The starting design was an antibody Fv seated against a mostly helical face of large ribosomal subunit protein bL17 from Candidatus Saccharibacteria. All structures and binding effects here were predicted by a model, and experiments might show otherwise.

Target sequence: MHRHGYKGRKFGRERDQRRALMKGLATSLVEHGKIETTLPKAKELVRYIEKLITKAKKGDLHNRRLVISGLSTQAAAYKLVDEIAPQLGGRTSGHVRVTRTRLRVGDAAQMATIEFVDELKPAGKETK

Starting design: VH: QITLKESGPTLVKPTQTLTLTCTVSGFSVSDFLIHWIRQPPGKALEWLGVILPTGNQRYNAAFMSRLTITKDNSKNQVVLTMNNMDPVDTATYYCARLDIIPYSADYWGQGTLVTVSS VL: DIQMTQSPSSLSASVGDRVTITCKASQDISRYLAWYQQKPGKAPKLLIYDALYRYTGVPDRFSGSGYGTDFTFTISSLQPEDIATYFCQQRNRGRTTFGQGTKLEIK

In silico complex, binder last:
Amino acid sequence: MHRHGYKGRKFGRERDQRRALMKGLATSLVEHGKIETTLPKAKELVRYIEKLITKAKKGDLHNRRLVISGLSTQAAAYKLVDEIAPQLGGRTSGHVRVTRTRLRVGDAAQMATIEFVDELKPAGKETK
Amino acid sequence: QITLKESGPTLVKPTQTLTLTCTVSGFSVSDFLIHWIRQPPGKALEWLGVILPTGNQRYNAAFMSRLTITKDNSKNQVVLTMNNMDPVDTATYYCARLDIIPYSADYWGQGTLVTVSS
Amino acid sequence: DIQMTQSPSSLSASVGDRVTITCKASQDISRYLAWYQQKPGKAPKLLIYDALYRYTGVPDRFSGSGYGTDFTFTISSLQPEDIATYFCQQRNRGRTTFGQGTKLEIK
Repeated sequence: MHRHGYKGRKFGRERDQRRALMKGLATSLVEHGKIETTLPKAKELVRYIEKLITKAKKGDLHNRRLVISGLSTQAAAYKLVDEIAPQLGGRTSGHVRVTRTRLRVGDAAQMATIEFVDELKPAGKETK
Repeated sequence: QITLKESGPTLVKPTQTLTLTCTVSGFSVSDFLIHWIRQPPGKALEWLGVILPTGNQRYNAAFMSRLTITKDNSKNQVVLTMNNMDPVDTATYYCARLDIIPYSADYWGQGTLVTVSS
Repeated sequence: DIQMTQSPSSLSASVGDRVTITCKASQDISRYLAWYQQKPGKAPKLLIYDALYRYTGVPDRFSGSGYGTDFTFTISSLQPEDIATYFCQQRNRGRTTFGQGTKLEIK
């Protein structure tokens, strides 16, 4: 049987867990450029990452702090602000796309990829 | 306490390869950018390159053919290798940490003078 | 490559004077400019970041301003301990360049 009457704690915990999930997915997207997740999560991540991209493009101290707060690692925050956002300069929105892929075995959940629309130069091109 | 320290030879002959090690404490090289910067005596600072948290590098185009920057996360060290040294490469060599805030090099090593002469 | 042109290359001033140093970037660098102080035999010390914010522990007589290509660093009232060489630095996509420096001396 499920529990009744724990509205307040459940609500607060669910909000924290949802933010932590989006933060983790956004970090993975920034680090890898493309990730796979369920379609509902991918759609929510679009809204989340677009806000971070807008902040990264502004690039001032206030917005850099917000980007750091929205990602799990300093390395991902650096990558979004310094490497990714400058390559997205021609857009005001629509920086990522979601593509339906497969149905997950077991529960038939609709899976999707989310990725940056623009071709990003690989980080390692200047190595010798 | 955050520290960086450059170590390696102080005298190198022309054509030899310079290897300098930056040993850091108080943070992990896996989390921050580490820059290499040099300063010839009485002259301006020259940026050599950077190693990113991902392990990838950016190099100053003027030095790119002679430079390699690597890191060892387990030793918390960053290594600069510079081939084919020439007397004009005589300089004090620094490593410095950069973080997204202040978006500038806030911690520097003390520097090590490397002299290139016969 | 982004070039930073710093003016003047040297400057002589008296204790209590207002000192102004400028940097020009060869292209728009937004606010991504820092100012450093370097004393002889020492590593550079960060003073100002993002063109206008003082780093931790930096006295409030040091200030910066500018956006885009033209940047100014000011010491409002020169103190004896401010004798040093001052550098600007720009930062762009992991790459950086320094100005050639301004040597500040006491008259």

Numbering runs sequentially along each chain. Binder residues carry the prefix VH or VL, and unprefixed residues belong to the target.

CDR-H3 lay at the centre, with VH I100, VH I101 and VH Y103 covering a largely hydrophobic patch that included L61, I68, Y78 and V81. The light chain supplied salt bridges from VL D50 to R64, VL R91 to D82 and VL R95 to E126. Each round mutated the working design, meaning the best so far, and was compared with it.

## Round 1: Three tyrosines

VH Y59W, VH Y103E and VL Y32E together ranked far worse, and no reliable pose emerged. VH Y103 had lain against R64 and V81 and hydrogen-bonded to D82, while the other two tyrosines only grazed the target. Trading that ring for a negative charge beside D82 was a plausible cause, though not an isolated one.

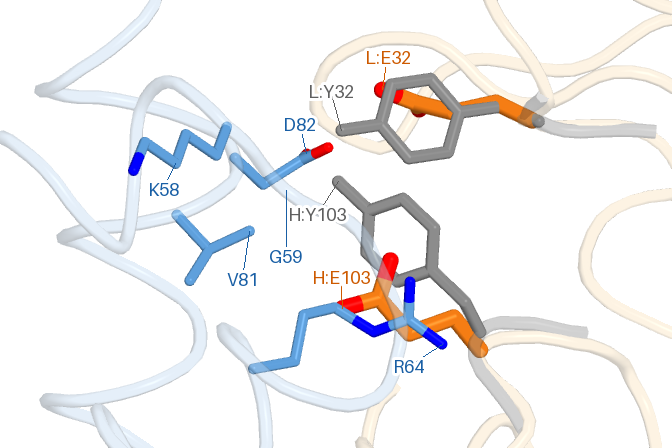
VH Y103E and VL Y32E are overlaid on the earlier pose near K58, R64 and D82, with old side chains gray, new ones orange and target residues blue. Throughout, dashed lines are the polar contacts of just the one model drawn; the text goes by what most predictions agree on, which may be fewer bonds.

## Round 2: An isomer in CDR-H3

VH I100L was predicted to be tolerated, ranking about the same, and was not kept. Leucine preserved the packing against R64, I68, A77, Y78 and V81 and added a backbone hydrogen bond to Y78. The patch apparently accepted either branching pattern.

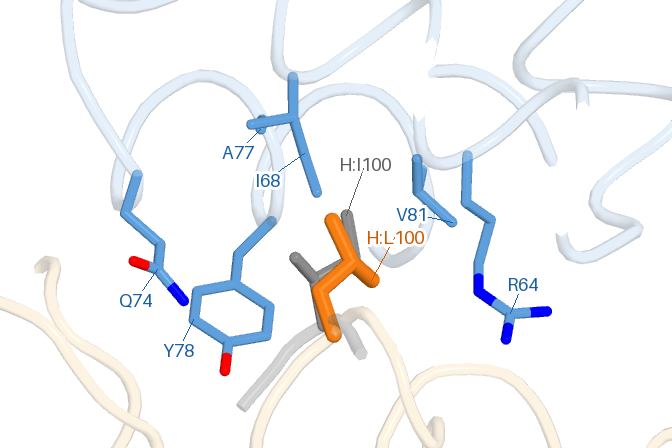
VH I100L is shown among R64, I68, A77, Y78 and V81.

## Round 3: Charges in the CDR3 loops

Combining VH I101E, VH Y103R and VL R95T was predicted to be severely damaging. The variant could not be placed with confidence, leaving only the old contacts as clues. Charges replaced side chains that had covered L61, I68 and V81, where shedding water would probably be costly, and threonine could not form a salt bridge with E126.

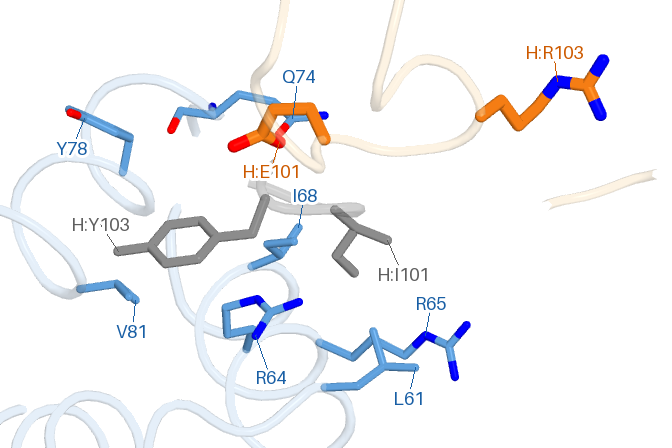
VH I101E and VH Y103R are overlaid on the earlier pose near L61, R64, I68 and V81.

## Round 4: The CDR-H3 aspartate

On its own, VH D99L ranked far worse and left the pose uncertain. The aspartate had only brushed Q74, so its contacts did not explain the loss. It may have helped shape the loop that presented VH I100 and VH I101.

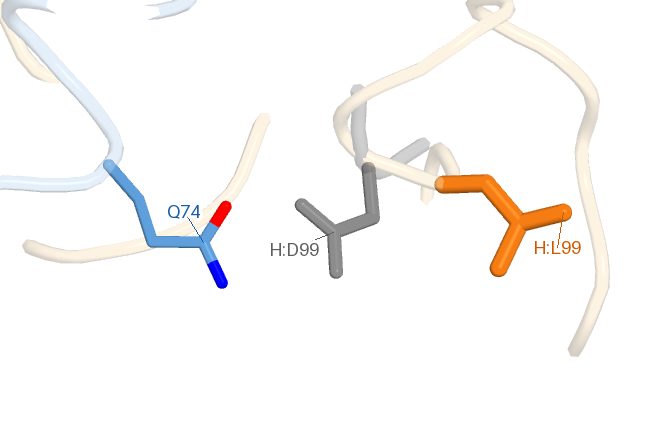
VH D99L is overlaid on the earlier pose beside Q74.

## Round 5: Two arginines and a tyrosine

VH R58E, VH Y103T and VL R95F were predicted to be very damaging as a set, and gave no dependable pose. VH R58, in CDR-H2, had sat near E83 and E126, which might repel a glutamate. The other mutations removed the ring over V81 and the positive partner of E126, so the cause remained ambiguous.

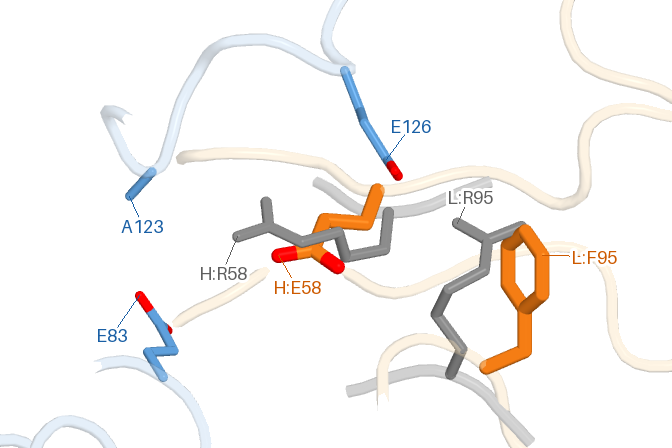
VH R58E and VL R95F are overlaid on the earlier pose near E83, A123 and E126.

## Round 6: CDR-H3 and the light chain

The variant with VH I100M, VL Y49T and VL R93K ranked worse. Methionine kept the central contacts, and lysine still rested on P86. The framework threonine, however, no longer reached L61 as the tyrosine had. Uncovering that leucine may have mattered, although other contacts shifted too, including loss of the VL R95 salt bridge.

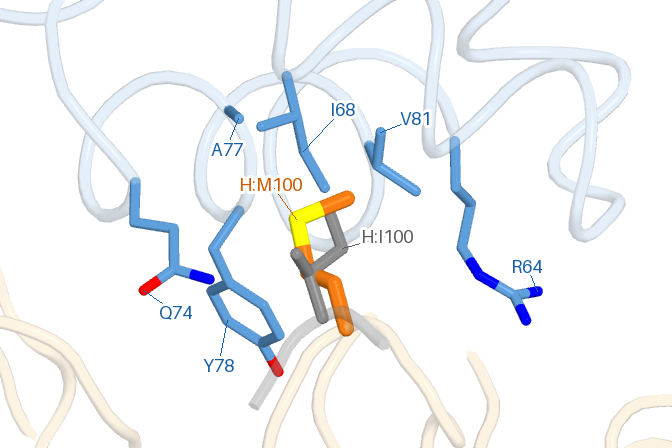
VH I100M is shown with R64, I68, A77, Y78 and V81.

## Round 7: Centre and rim

VH T54S, VH I100L and VL S30R ranked better, and this variant replaced the start as the working design. In CDR-L1, VL S30 had made no lasting contact, whereas the longer arginine hydrogen-bonded to the backbone of K57 and K58. These residues end a helix, where exposed carbonyls suit a positive donor. VH S54 merely grazed E83, and the leucine had been neutral alone, making the arginine a likely but unproven contributor. A few contacts were lost, including that of VL R31 with D60.

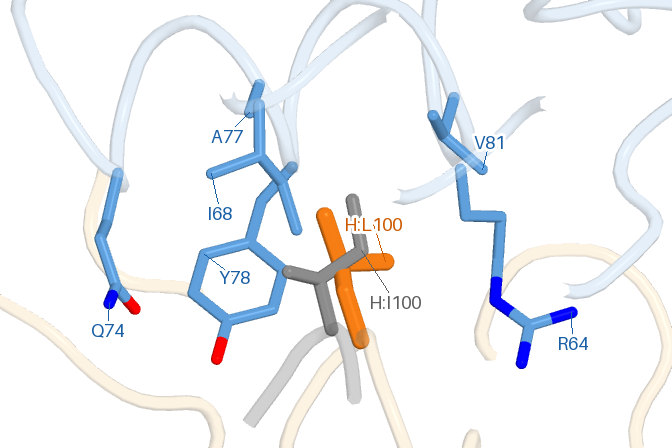
VH I100L is shown beside R64, I68, A77, Y78 and V81.

## Round 8: Side-chain size in three loops

A large drop in rank followed VH L33F, VH Y103T and VL D50E, with no trustworthy pose. VH L33 had touched Y78, while VH Y103 and VL D50 had both engaged R64. Glutamate kept the charge but added length, which could have disturbed the salt bridge just as threonine removed the ring beside it.

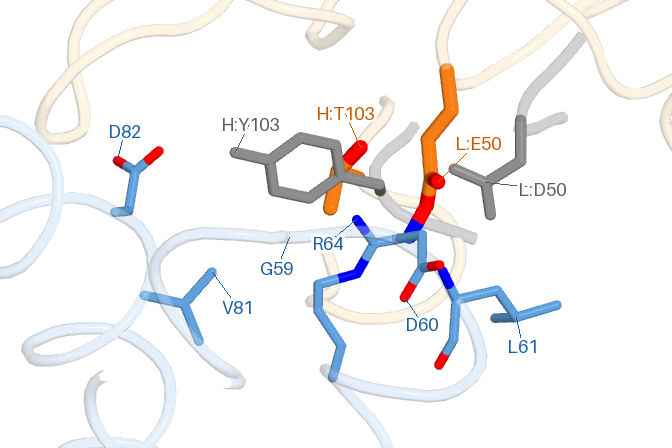
VL D50E and VH Y103T are shown with L61, R64, V81 and D82.

## Round 9: Heavy loops and light framework

VH F32Y, VH Q57T and VL Y49P were together predicted to be damaging. Both heavy-chain positions made only glancing contacts before and after. Proline gave up the contact with L61, as threonine had in round 6, and may also have strained the framework. Elsewhere, VL R30 lost its hydrogen bond to K58.

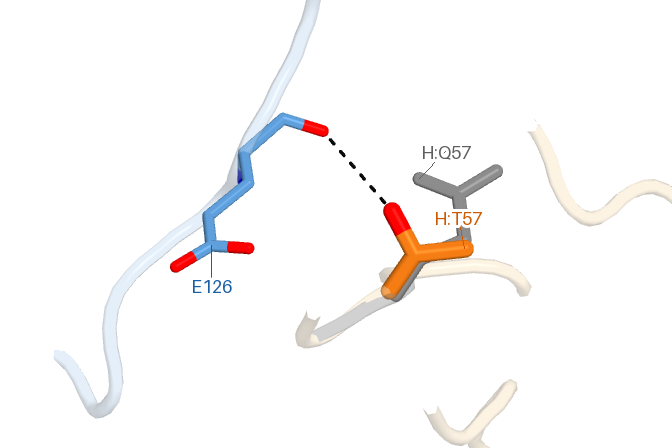
VH Q57T is shown near E126, with the old binder overlaid on the new pose.

## Round 10: The CDR1 loops

The combination of VH F32Y, VH L33S and VL R31Q was predicted to be advantageous and was carried forward. VH Y32 settled against Y78, which the phenylalanine had only skimmed, and the smaller VH S33 stayed in contact with that ring. VL Q31 met D60, where the arginine had lacked a steady partner. Since VH F32Y had not gained this packing in round 9, the serine may have made room for it.

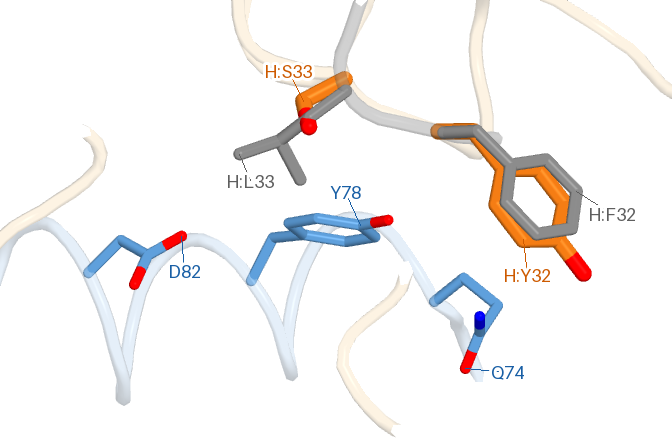
VH L33S and VH F32Y are shown with Q74, Y78 and D82.

## Round 11: The CDR-H3 proline

VH P102Q left the ranking essentially unchanged and was not adopted. Both side chains only brushed R64. Hydrogen bonds gained elsewhere may have offset the packing lost by VH Y32 and VH I101.

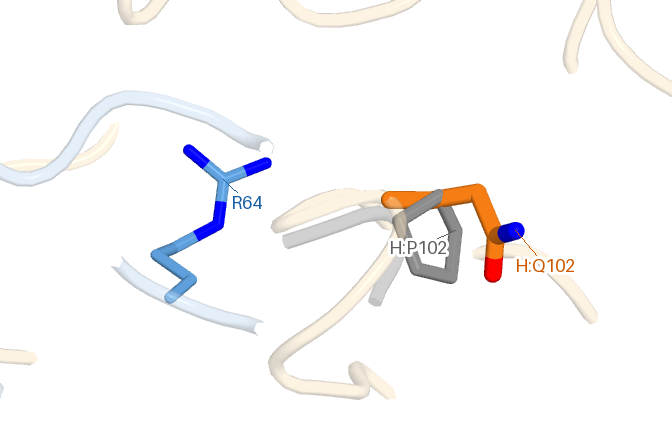
VH P102Q is shown beside R64.

## Round 12: A ring in CDR-H2

VH L52W ranked better and entered the working design. Leucine had rested against E83 alone, but tryptophan spread across Y78, D82, E83 and A123 and hydrogen-bonded to D82. As the only mutation, it earned the credit, despite a lost salt bridge between VH R58 and E126. Its broad ring and NH donor probably suited a surface mixing aromatic and acidic groups.

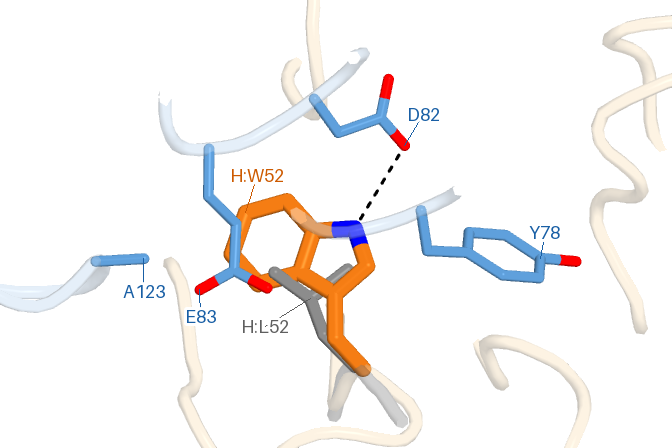
VH L52W is shown with Y78, D82, E83 and A123.

## Round 13: Glycine and aliphatic side chains

VH R58G, VH I101L and VL Y32I were predicted to be tolerated, with no clear gain, so the working design stood. VH L101 covered L61, R65 and I68 just as isoleucine had. VH G58 remained peripheral, and VL I32 loosened a contact with G59, suggesting that neither site contributed much.

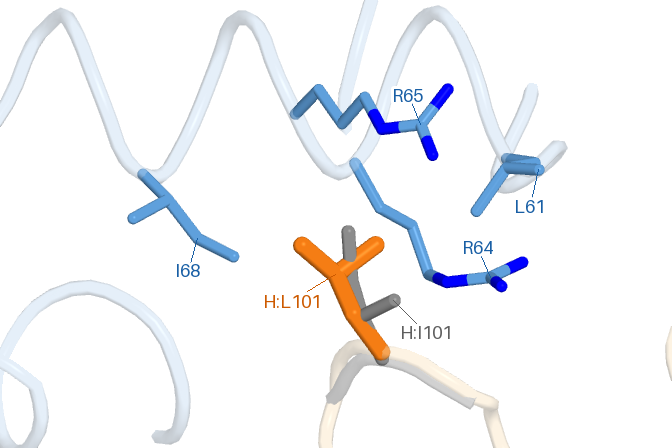
VH I101L is shown with L61, R64, R65 and I68.

## Round 14: CDR-H2 and CDR-L3

With VH Q57T, VL N92Y and VL R95T, the design ranked about level, and none was retained. The backbone hydrogen bond from VH Q57 to G124 and the salt bridge from VL R95 to E126 both disappeared, while VL Y92, like the asparagine, found no stable partner. These links to the target's tail seemed dispensable, although a new hydrogen bond from VL R93 to the P86 backbone may have compensated.

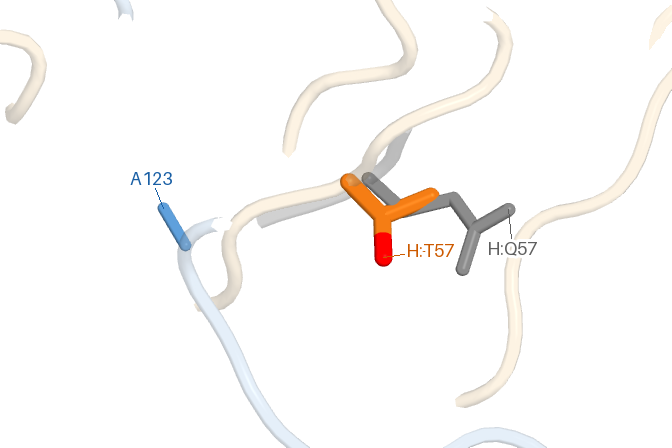
VH Q57T is shown beside A123.

## Round 15: Two tyrosines and a glycine

VH Y103D, VL Y53V and VL G94R were predicted to be strongly damaging and were discarded. The aspartate still touched R64, but it lost V81 and replaced a hydrogen bond to D82 with a nearby like charge. The valine in CDR-L2 scarcely reached L61. A new salt bridge from VL R94 to D82 apparently could not make up for the repulsion and lost packing.

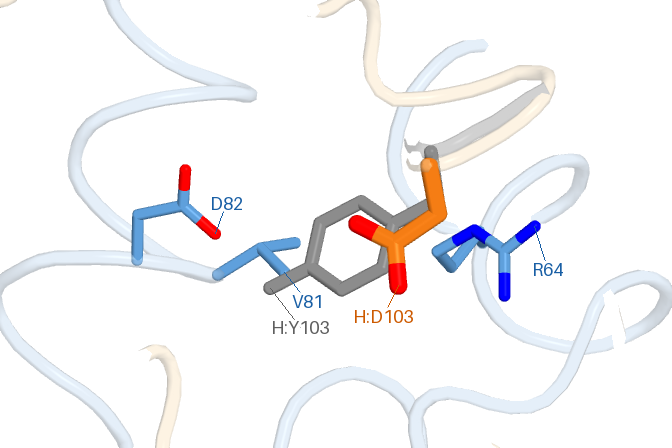
VH Y103D is shown with R64, V81 and D82.

## What the predictions favored

The best design emerged from round 12, ranking far better than the start, with a confidently predicted interface. It carried VH F32Y, VH L33S, VH L52W, VH T54S, VH I100L, VL S30R and VL R31Q.

Final design: VH: QITLKESGPTLVKPTQTLTLTCTVSGFSVSDYSIHWIRQPPGKALEWLGVIWPSGNQRYNAAFMSRLTITKDNSKNQVVLTMNNMDPVDTATYYCARLDLIPYSADYWGQGTLVTVSS VL: DIQMTQSPSSLSASVGDRVTITCKASQDIRQYLAWYQQKPGKAPKLLIYDALYRYTGVPDRFSGSGYGTDFTFTISSLQPEDIATYFCQQRNRGRTTFGQGTKLEIK

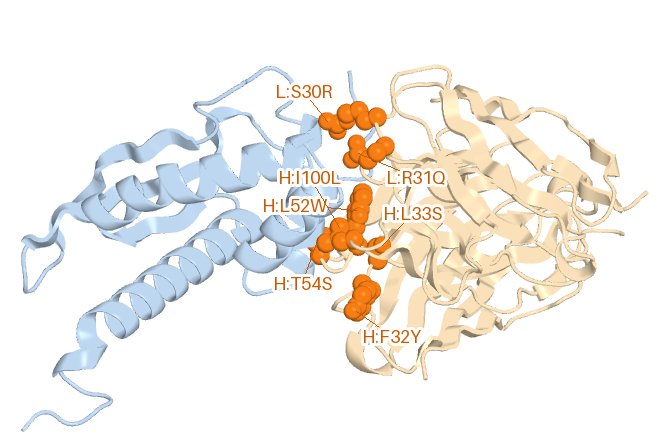
The final complex is shown with the target pale blue, the binder pale orange and side chains that differ from the start as orange spheres.

The predictions favored leucine or isoleucine at VH 100 and VH 101 over the hydrophobic patch, with tyrosines at VL 49 and VL 53 covering L61. Around Y78, they preferred tryptophan at VH 52 and, as part of a joint change, tyrosine at VH 32 with serine at VH 33. R64 and D82 were met by the opposite charges of VL D50 and VL R91, with VH Y103 spanning both. At the rim, the better designs offered hydrogen-bond donors at VL 30 and VL 31 to the target backbone, while contacts with the tail seemed to matter less.

The predictions argued against replacing VH D99 with leucine, despite its slight contact. They also disfavored charging the hydrophobic centre, uncovering L61 or removing VH Y103, though these changes were only tested alongside others. Every variant that lacked that tyrosine ranked far worse.